Client: The target is a polyketide cyclase from Emticicia, possibly just one domain of it.

Target sequence: MSVTQEPITDDVPAIITTRVIEVSKGTLFKAYSDPEILAQWWGPKGFTNTFHEFDFNPDGQWNFIMRGPDGKDYKNKIVFREIVPLEKIVFDHASGPYYKGTVTFTDTDQPNCTQLSYAMILESPKVYNNLKDFIAGANEENFDRLEETLSKLTKK

Starting binder: DNDASLFAMLAYMVRRYFRERGGSLSPEELEELEEAVEALLEEFEEYGIDDPDAISSLRSMLEAVRELR

How does the binder sit?

Consultant: It has three helices. Helix 1 lays Leu6, Phe7, Met9, Leu10, Met13 and Val14 against a largely nonpolar target surface that includes Phe47, Pro97, Phe134 and Ile135. Helix 2 runs along the target's helical stretch from Lys126 to Phe134, and salt bridges line the edges. Nothing here is measured in a lab: the structures are computed, and each effect is judged from the predicted interface.

Client: The first round is D53E, in helix 3, where Asp53 forms a salt bridge with target Lys72. What happens?

Consultant: The edit is predicted to be tolerated, without gain, so the starting design remains the current lead. Glutamate keeps the bridge, suggesting that either acid can reach this flexible lysine.

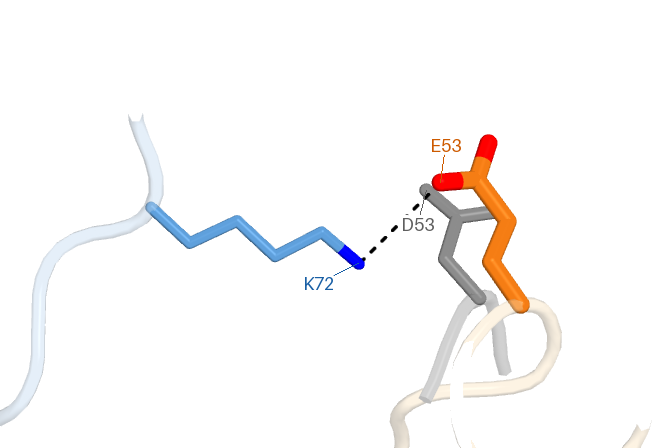
D53E beside target Lys72, with the old side chain gray, the new one orange and target residues blue. The close-ups each come from a single predicted structure, whose polar contacts are dashed; the text counts only contacts that most of the models share.

Client: And E35G? Glu35, in helix 2, has no steady target contact.

Consultant: It is predicted to improve binding and is carried forward. Gly35 only grazes target Asn130, and glycine usually destabilizes helices, so the contacts offer no clear explanation.

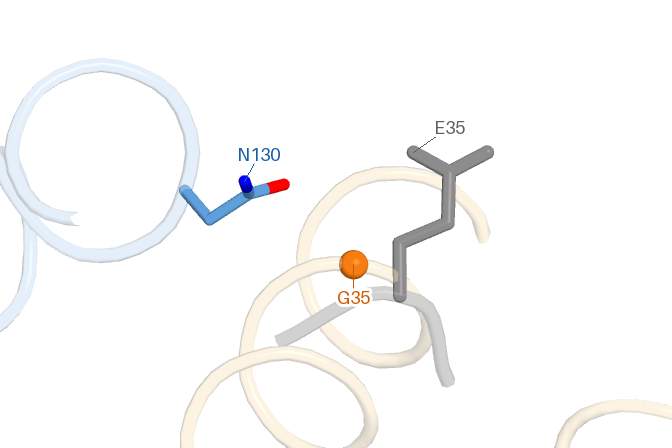
E35G near target Asn130.

Client: What about R16L+A36T+E42D+D51N? Arg16, Glu42 and Asp51 form salt bridges with target Glu141, Lys126 and Lys72, respectively, and Ala36 rests on target Phe134.

Consultant: The predicted effect is strongly negative. Asp42 keeps its bridge and Thr36 adds a hydrogen bond to the backbone of target Asn130, but Leu16 and Asn51 have no steady partners. Lost charge pairing or crowding at 36 could be responsible; the edits cannot be separated.

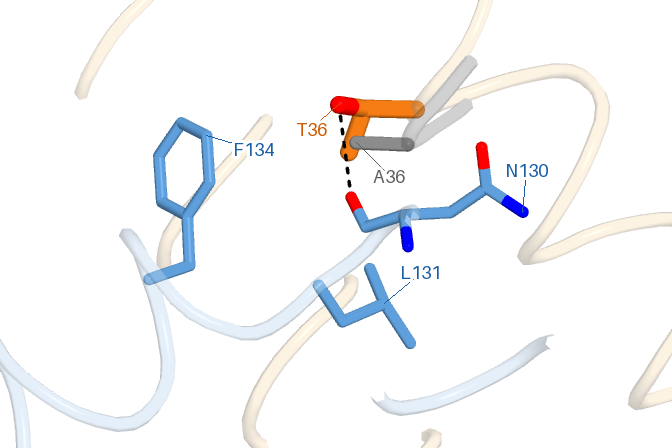
A36T with target Asn130, Leu131 and Phe134.

Client: Next is D3N, in the opening loop. Asp3 touches target Ser95 and shares a backbone hydrogen bond with target Gly96.

Consultant: This is predicted to be advantageous and joins the current lead. Asn3 lies against target Tyr74 instead, while binder Phe7 and Ala39 gain contact with target Leu131. Removing the charge may let the binder settle differently.

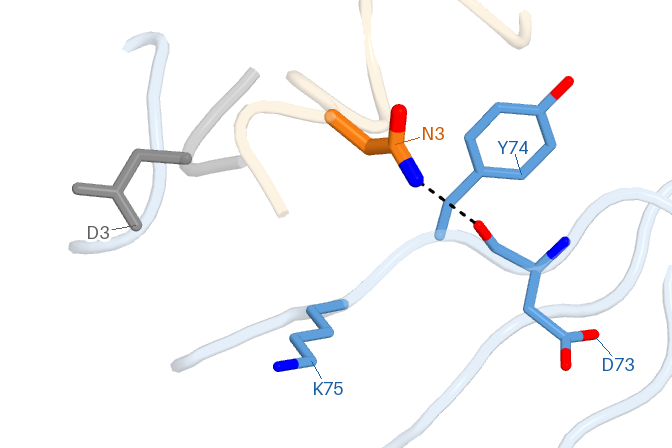
D3N with target Asp73, Tyr74 and Lys75, the old binder laid onto the new pose.

Client: How does S5P+A8Q+Y17F+A39N fare? Ser5 and Ala8 touch target Tyr74, and Ser5 hydrogen-bonds to target Asn76. Tyr17 meets target Phe134, and Ala39 meets target Asn130 and Leu131.

Consultant: The set is predicted to improve binding, and all four edits are kept. Pro5 fits against target Tyr74, Lys75, Asn76 and Ser95, and proline suits the start of a helix, where its missing backbone NH costs little. Gln8 and Phe17 keep their partners, Asn39 hydrogen-bonds to target Asn130, and Asn3 leaves target Tyr74. No single edit can take the credit.

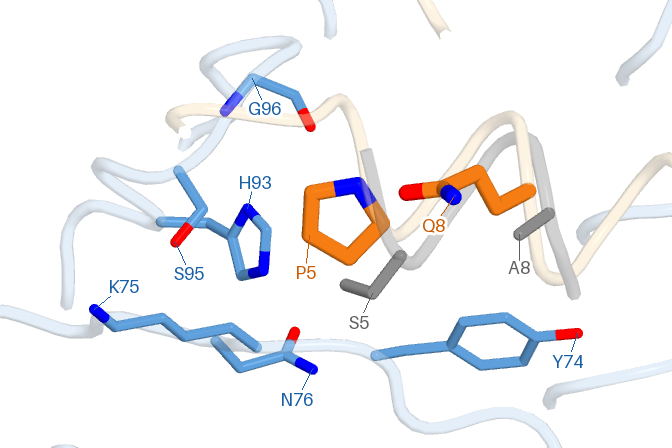
S5P+A8Q with target Tyr74, Lys75, Asn76, His93, Ser95 and Gly96.

Client: What of R15M? Arg15, in helix 1, only brushes target Asp70.

Consultant: The predicted effect is neutral, so the current lead stands. Met15 makes no steady contact, and the arginine was probably contributing little.

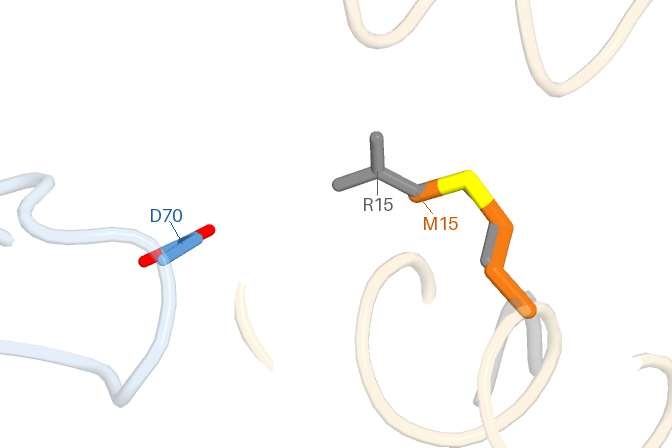
R15M near target Asp70.

Client: Now Y12N+L33Y+G35L+L40Y. Tyr12 lies on target Phe47, Pro69 and Asp70, and Leu40 on target Leu131. Leu33 and Gly35 skim target Phe134 and Asn130, respectively.

Consultant: The combination is predicted to be severely damaging. No reliable placement of the binder emerges, so new contacts cannot be read. Three larger side chains may crowd helix 2 while Asn12 gives up nonpolar surface, but that is conjecture.

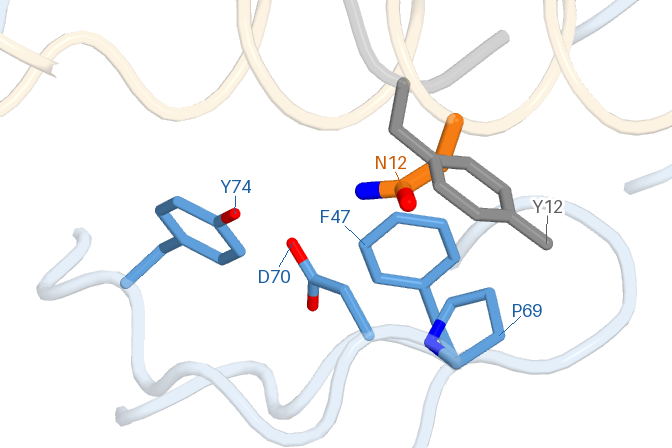
Y12N with target Phe47, Pro69, Asp70 and Tyr74.

Client: And L10A? Leu10, in helix 1, nestles against target Leu131, Phe134 and Ile135.

Consultant: It is predicted to impair binding sharply. Ala10 reaches only target Phe134, and binder Phe17 loses its contact with that ring. Binder Leu6 picks up target Leu131 and Ile135, apparently without compensating. A methyl group is probably too small to fill this hydrophobic site.

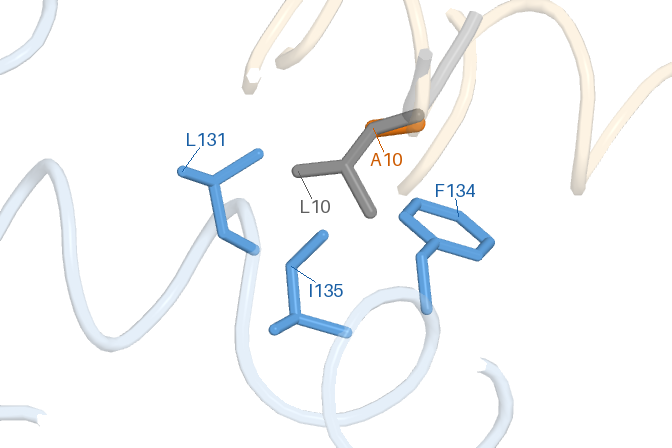
L10A with target Leu131, Phe134 and Ile135.

Client: What does E67R do? Glu67, late in helix 3, has no steady target partner.

Consultant: It is predicted to leave binding about the same and is not adopted. Arg67 is also away from the interface, which likely explains why reversing the charge matters so little.

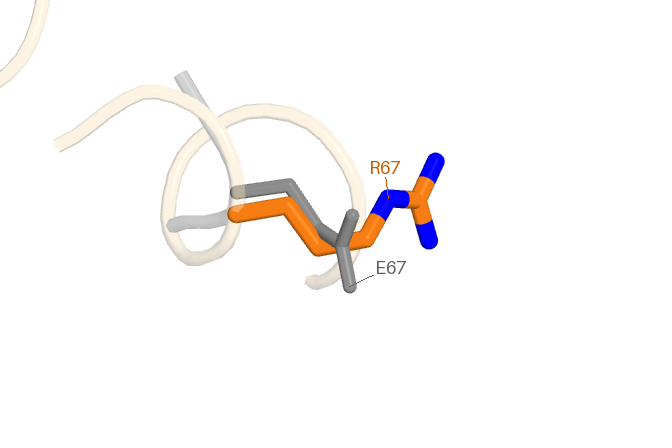
E67R, with no target residue close enough to draw.

Client: How about A36Y, where Ala36 in helix 2 sits on target Phe134?

Consultant: The predicted effect is negative, and large. Tyr36 still touches Phe134 and adds a hydrogen bond to target Asp133, but binder Pro5 loses its packing on target Lys75, as does binder Asp51 on target Lys72. The ring may be too bulky for the gap, shifting the whole binder.

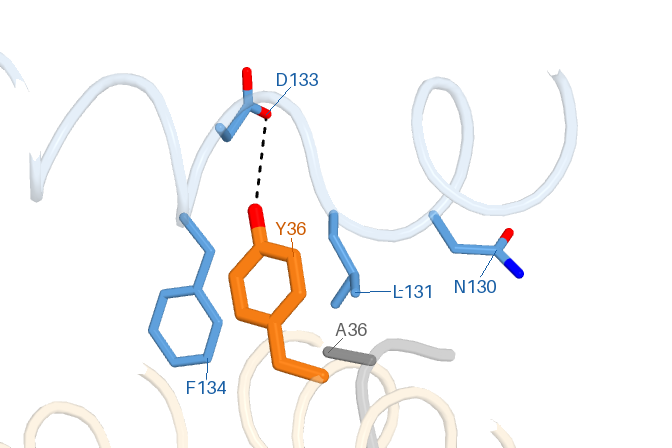
A36Y with target Asn130, Leu131, Asp133 and Phe134.

Client: And A36L, replacing that same alanine against target Phe134?

Consultant: It is predicted to be highly damaging. Leu36 touches Phe134, but binder Phe17 loses that contact and binder Leu10 loses target Leu131, despite some gains elsewhere. Since both a polar aromatic and a nonpolar side chain fare badly, size is the likely problem. The earlier set containing Thr36 fits that reading.

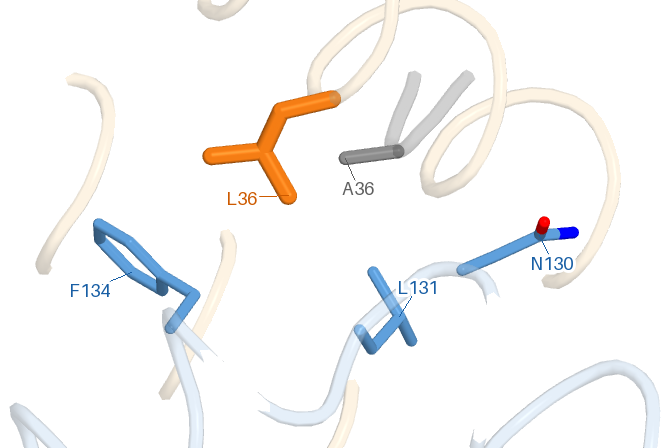
A36L with target Asn130, Leu131 and Phe134.

Client: What about E63A? Glu63, in helix 3, makes no lasting contact with the target.

Consultant: It is predicted to be tolerated, and the current lead is unchanged. Ala63 has no partner either, so this part of the helix seems to have little say in the interface.

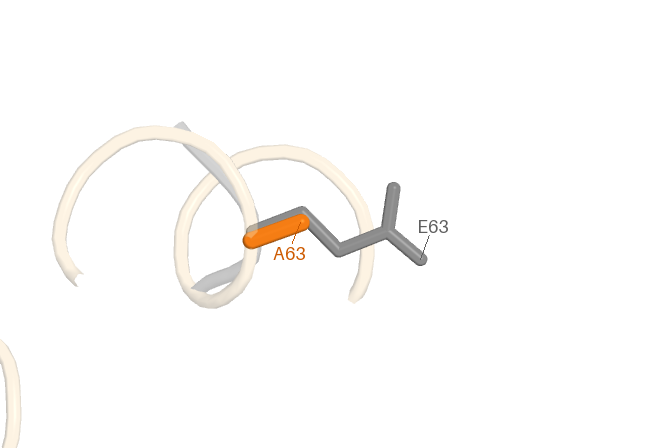
E63A, with no target residue near enough to show.

Client: Next comes N3K. In the current lead, Asn3 just grazes target Gly96.

Consultant: Predicted binding is essentially unchanged, so Asn3 stays. Lysine makes the same faint contact. The earlier gain here may therefore owe more to losing aspartate than to anything specific about asparagine.

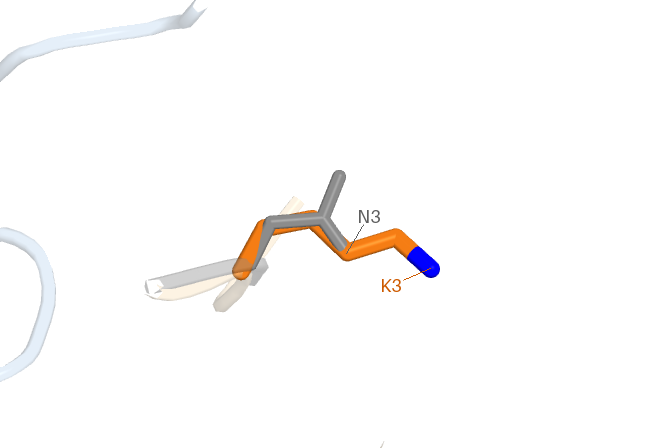
N3K, with no target residue within drawing range.

Client: And Y12V alone? Tyr12, in helix 1, covers target Phe47, Pro69 and Asp70.

Consultant: The edit is predicted to be tolerated, but brings no advantage and is not kept. Val12 gives up target Asp70 while retaining Phe47 and Pro69. Those nonpolar contacts seem sufficient, with no need for an aromatic ring.

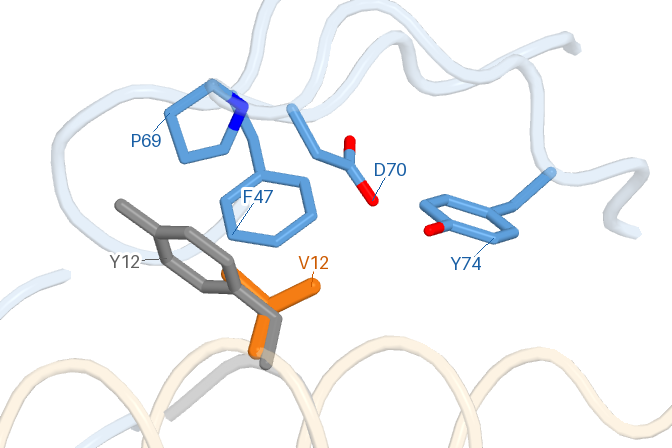
Y12V with target Phe47, Pro69, Asp70 and Tyr74.

Client: What happens with R15F+R16Y+L40Q+E42R? Arg15 is at the fringe of target Asp70, Arg16 pairs with target Glu141, Leu40 touches target Leu131, and Glu42 pairs with target Lys126.

Consultant: They are predicted to impair binding greatly, and the binder has no dependable modelled position. The set removes salt-bridge partners, makes a hydrophobic contact polar and puts a positive charge where target Lys126 could repel it. Any of these might contribute.

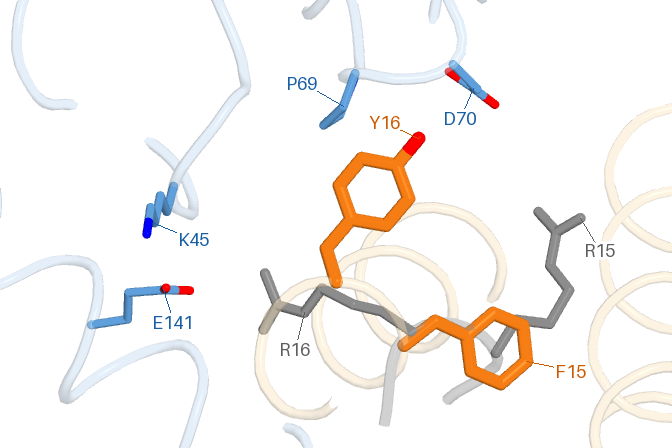
R15F+R16Y with target Lys45, Pro69, Asp70 and Glu141.

Client: How does L6I fare? Leu6, early in helix 1, lies against target Pro97 and Tyr99.

Consultant: The predicted effect is negative. Ile6 keeps both partners and adds target His93, but binder Leu10 loses target Leu131. Isoleucine branches closer to the backbone, which may nudge the helix out of its fit.

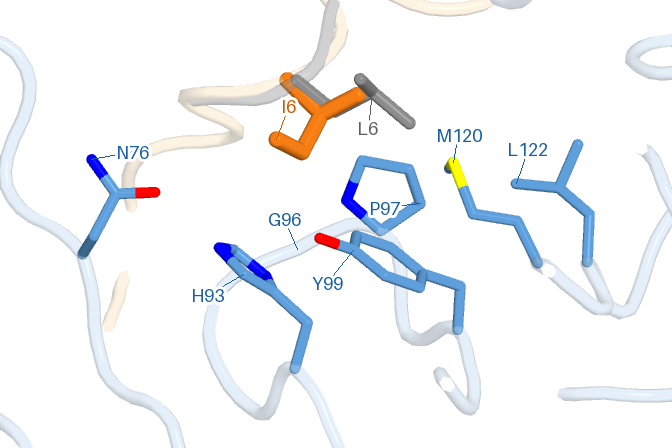
L6I with target Asn76, His93, Gly96, Pro97, Tyr99, Met120 and Leu122.

Client: And L10M, at the leucine touching target Leu131, Phe134 and Ile135?

Consultant: It is predicted to make little difference, so the current lead keeps leucine. Met10 reaches the same target residues. Set beside the alanine result, this suggests that the site needs nonpolar bulk but allows some freedom of shape.

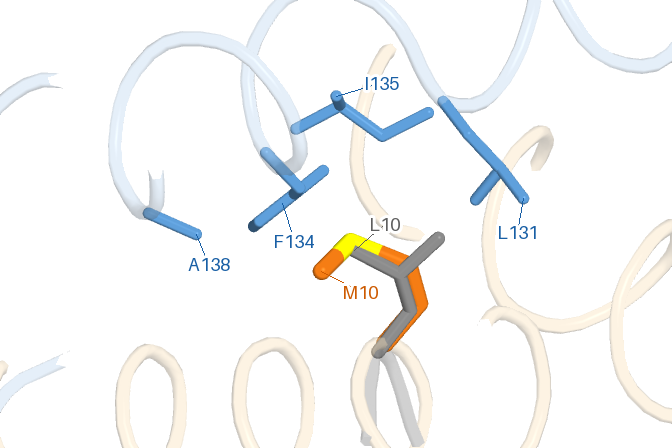
L10M with target Leu131, Phe134, Ile135 and Ala138.

Client: What about A4S+M9R+N39L+D51N? Ala4 touches target Gly96, Met9 rests on target Pro44 and Phe47, Asn39 hydrogen-bonds to target Asn130, and Asp51 forms a salt bridge with target Lys72.

Consultant: Together they are predicted to be very damaging. Ser4 hardly reaches target Gly96, and Asn51 loses the bridge. Arg9 hydrogen-bonds to target Asn76 but leaves Pro44, while Leu39 spreads across target Lys126, Val127, Asn130 and Leu131. A charge in Met9's nonpolar site is a plausible cost, as is the lost bridge, but neither is isolated.

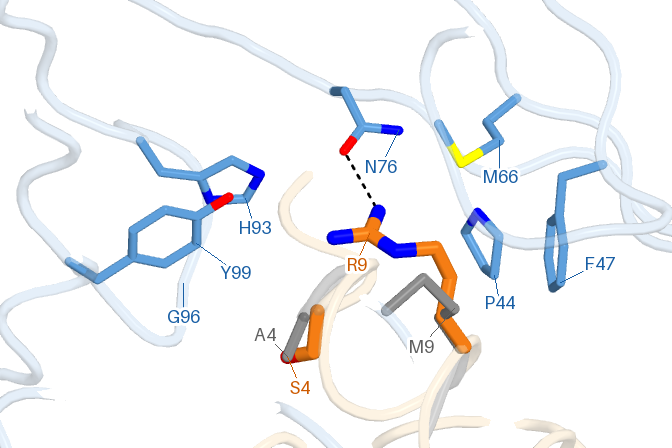
A4S+M9R with target Pro44, Phe47, Met66, Asn76, His93, Gly96 and Tyr99.

Client: Which design is best overall?

Consultant: The one carrying D3N+S5P+A8Q+Y17F+E35G+A39N. It is predicted to bind far better than the start, and its modelled interface is confident.

Final binder: DNNAPLFQMLAYMVRRFFRERGGSLSPEELEELEGAVENLLEEFEEYGIDDPDAISSLRSMLEAVRELR

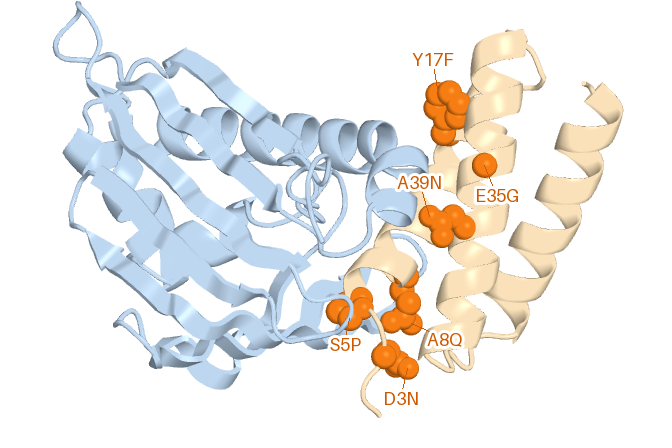
The whole final complex, with the target pale blue, the binder pale orange and side chains that differ from the start as orange spheres.

Client: So what does this target want from a binder?

Consultant: The predictions favor a closely fitted nonpolar face on helix 1, with helix 2 alongside. The clearest preferences are leucine or methionine at binder position 10, against target Leu131, Phe134 and Ile135; a small alanine at 36, against target Phe134; and leucine over isoleucine at 6, against target Pro97 and Tyr99. Position 12 accepts tyrosine or valine over target Phe47 and Pro69.

The predictions also favor asparagine over aspartate at binder position 3, with lysine doing about as well, and glycine over glutamate at 35. Pro5, Gln8, Phe17 and Asn39 are supported only as a group, and the Asn39 hydrogen bond disappears in several neutral rounds, so it looks dispensable. Positions 15, 63 and 67 appear permissive.

Binder Met9, Leu40 and the salt bridges from Arg16, Glu42 and Asp51 are sensible to keep, though they change only within combined edits. Above all, the predictions argue against shrinking position 10 or enlarging position 36, even when the larger side chain offers a new hydrogen bond.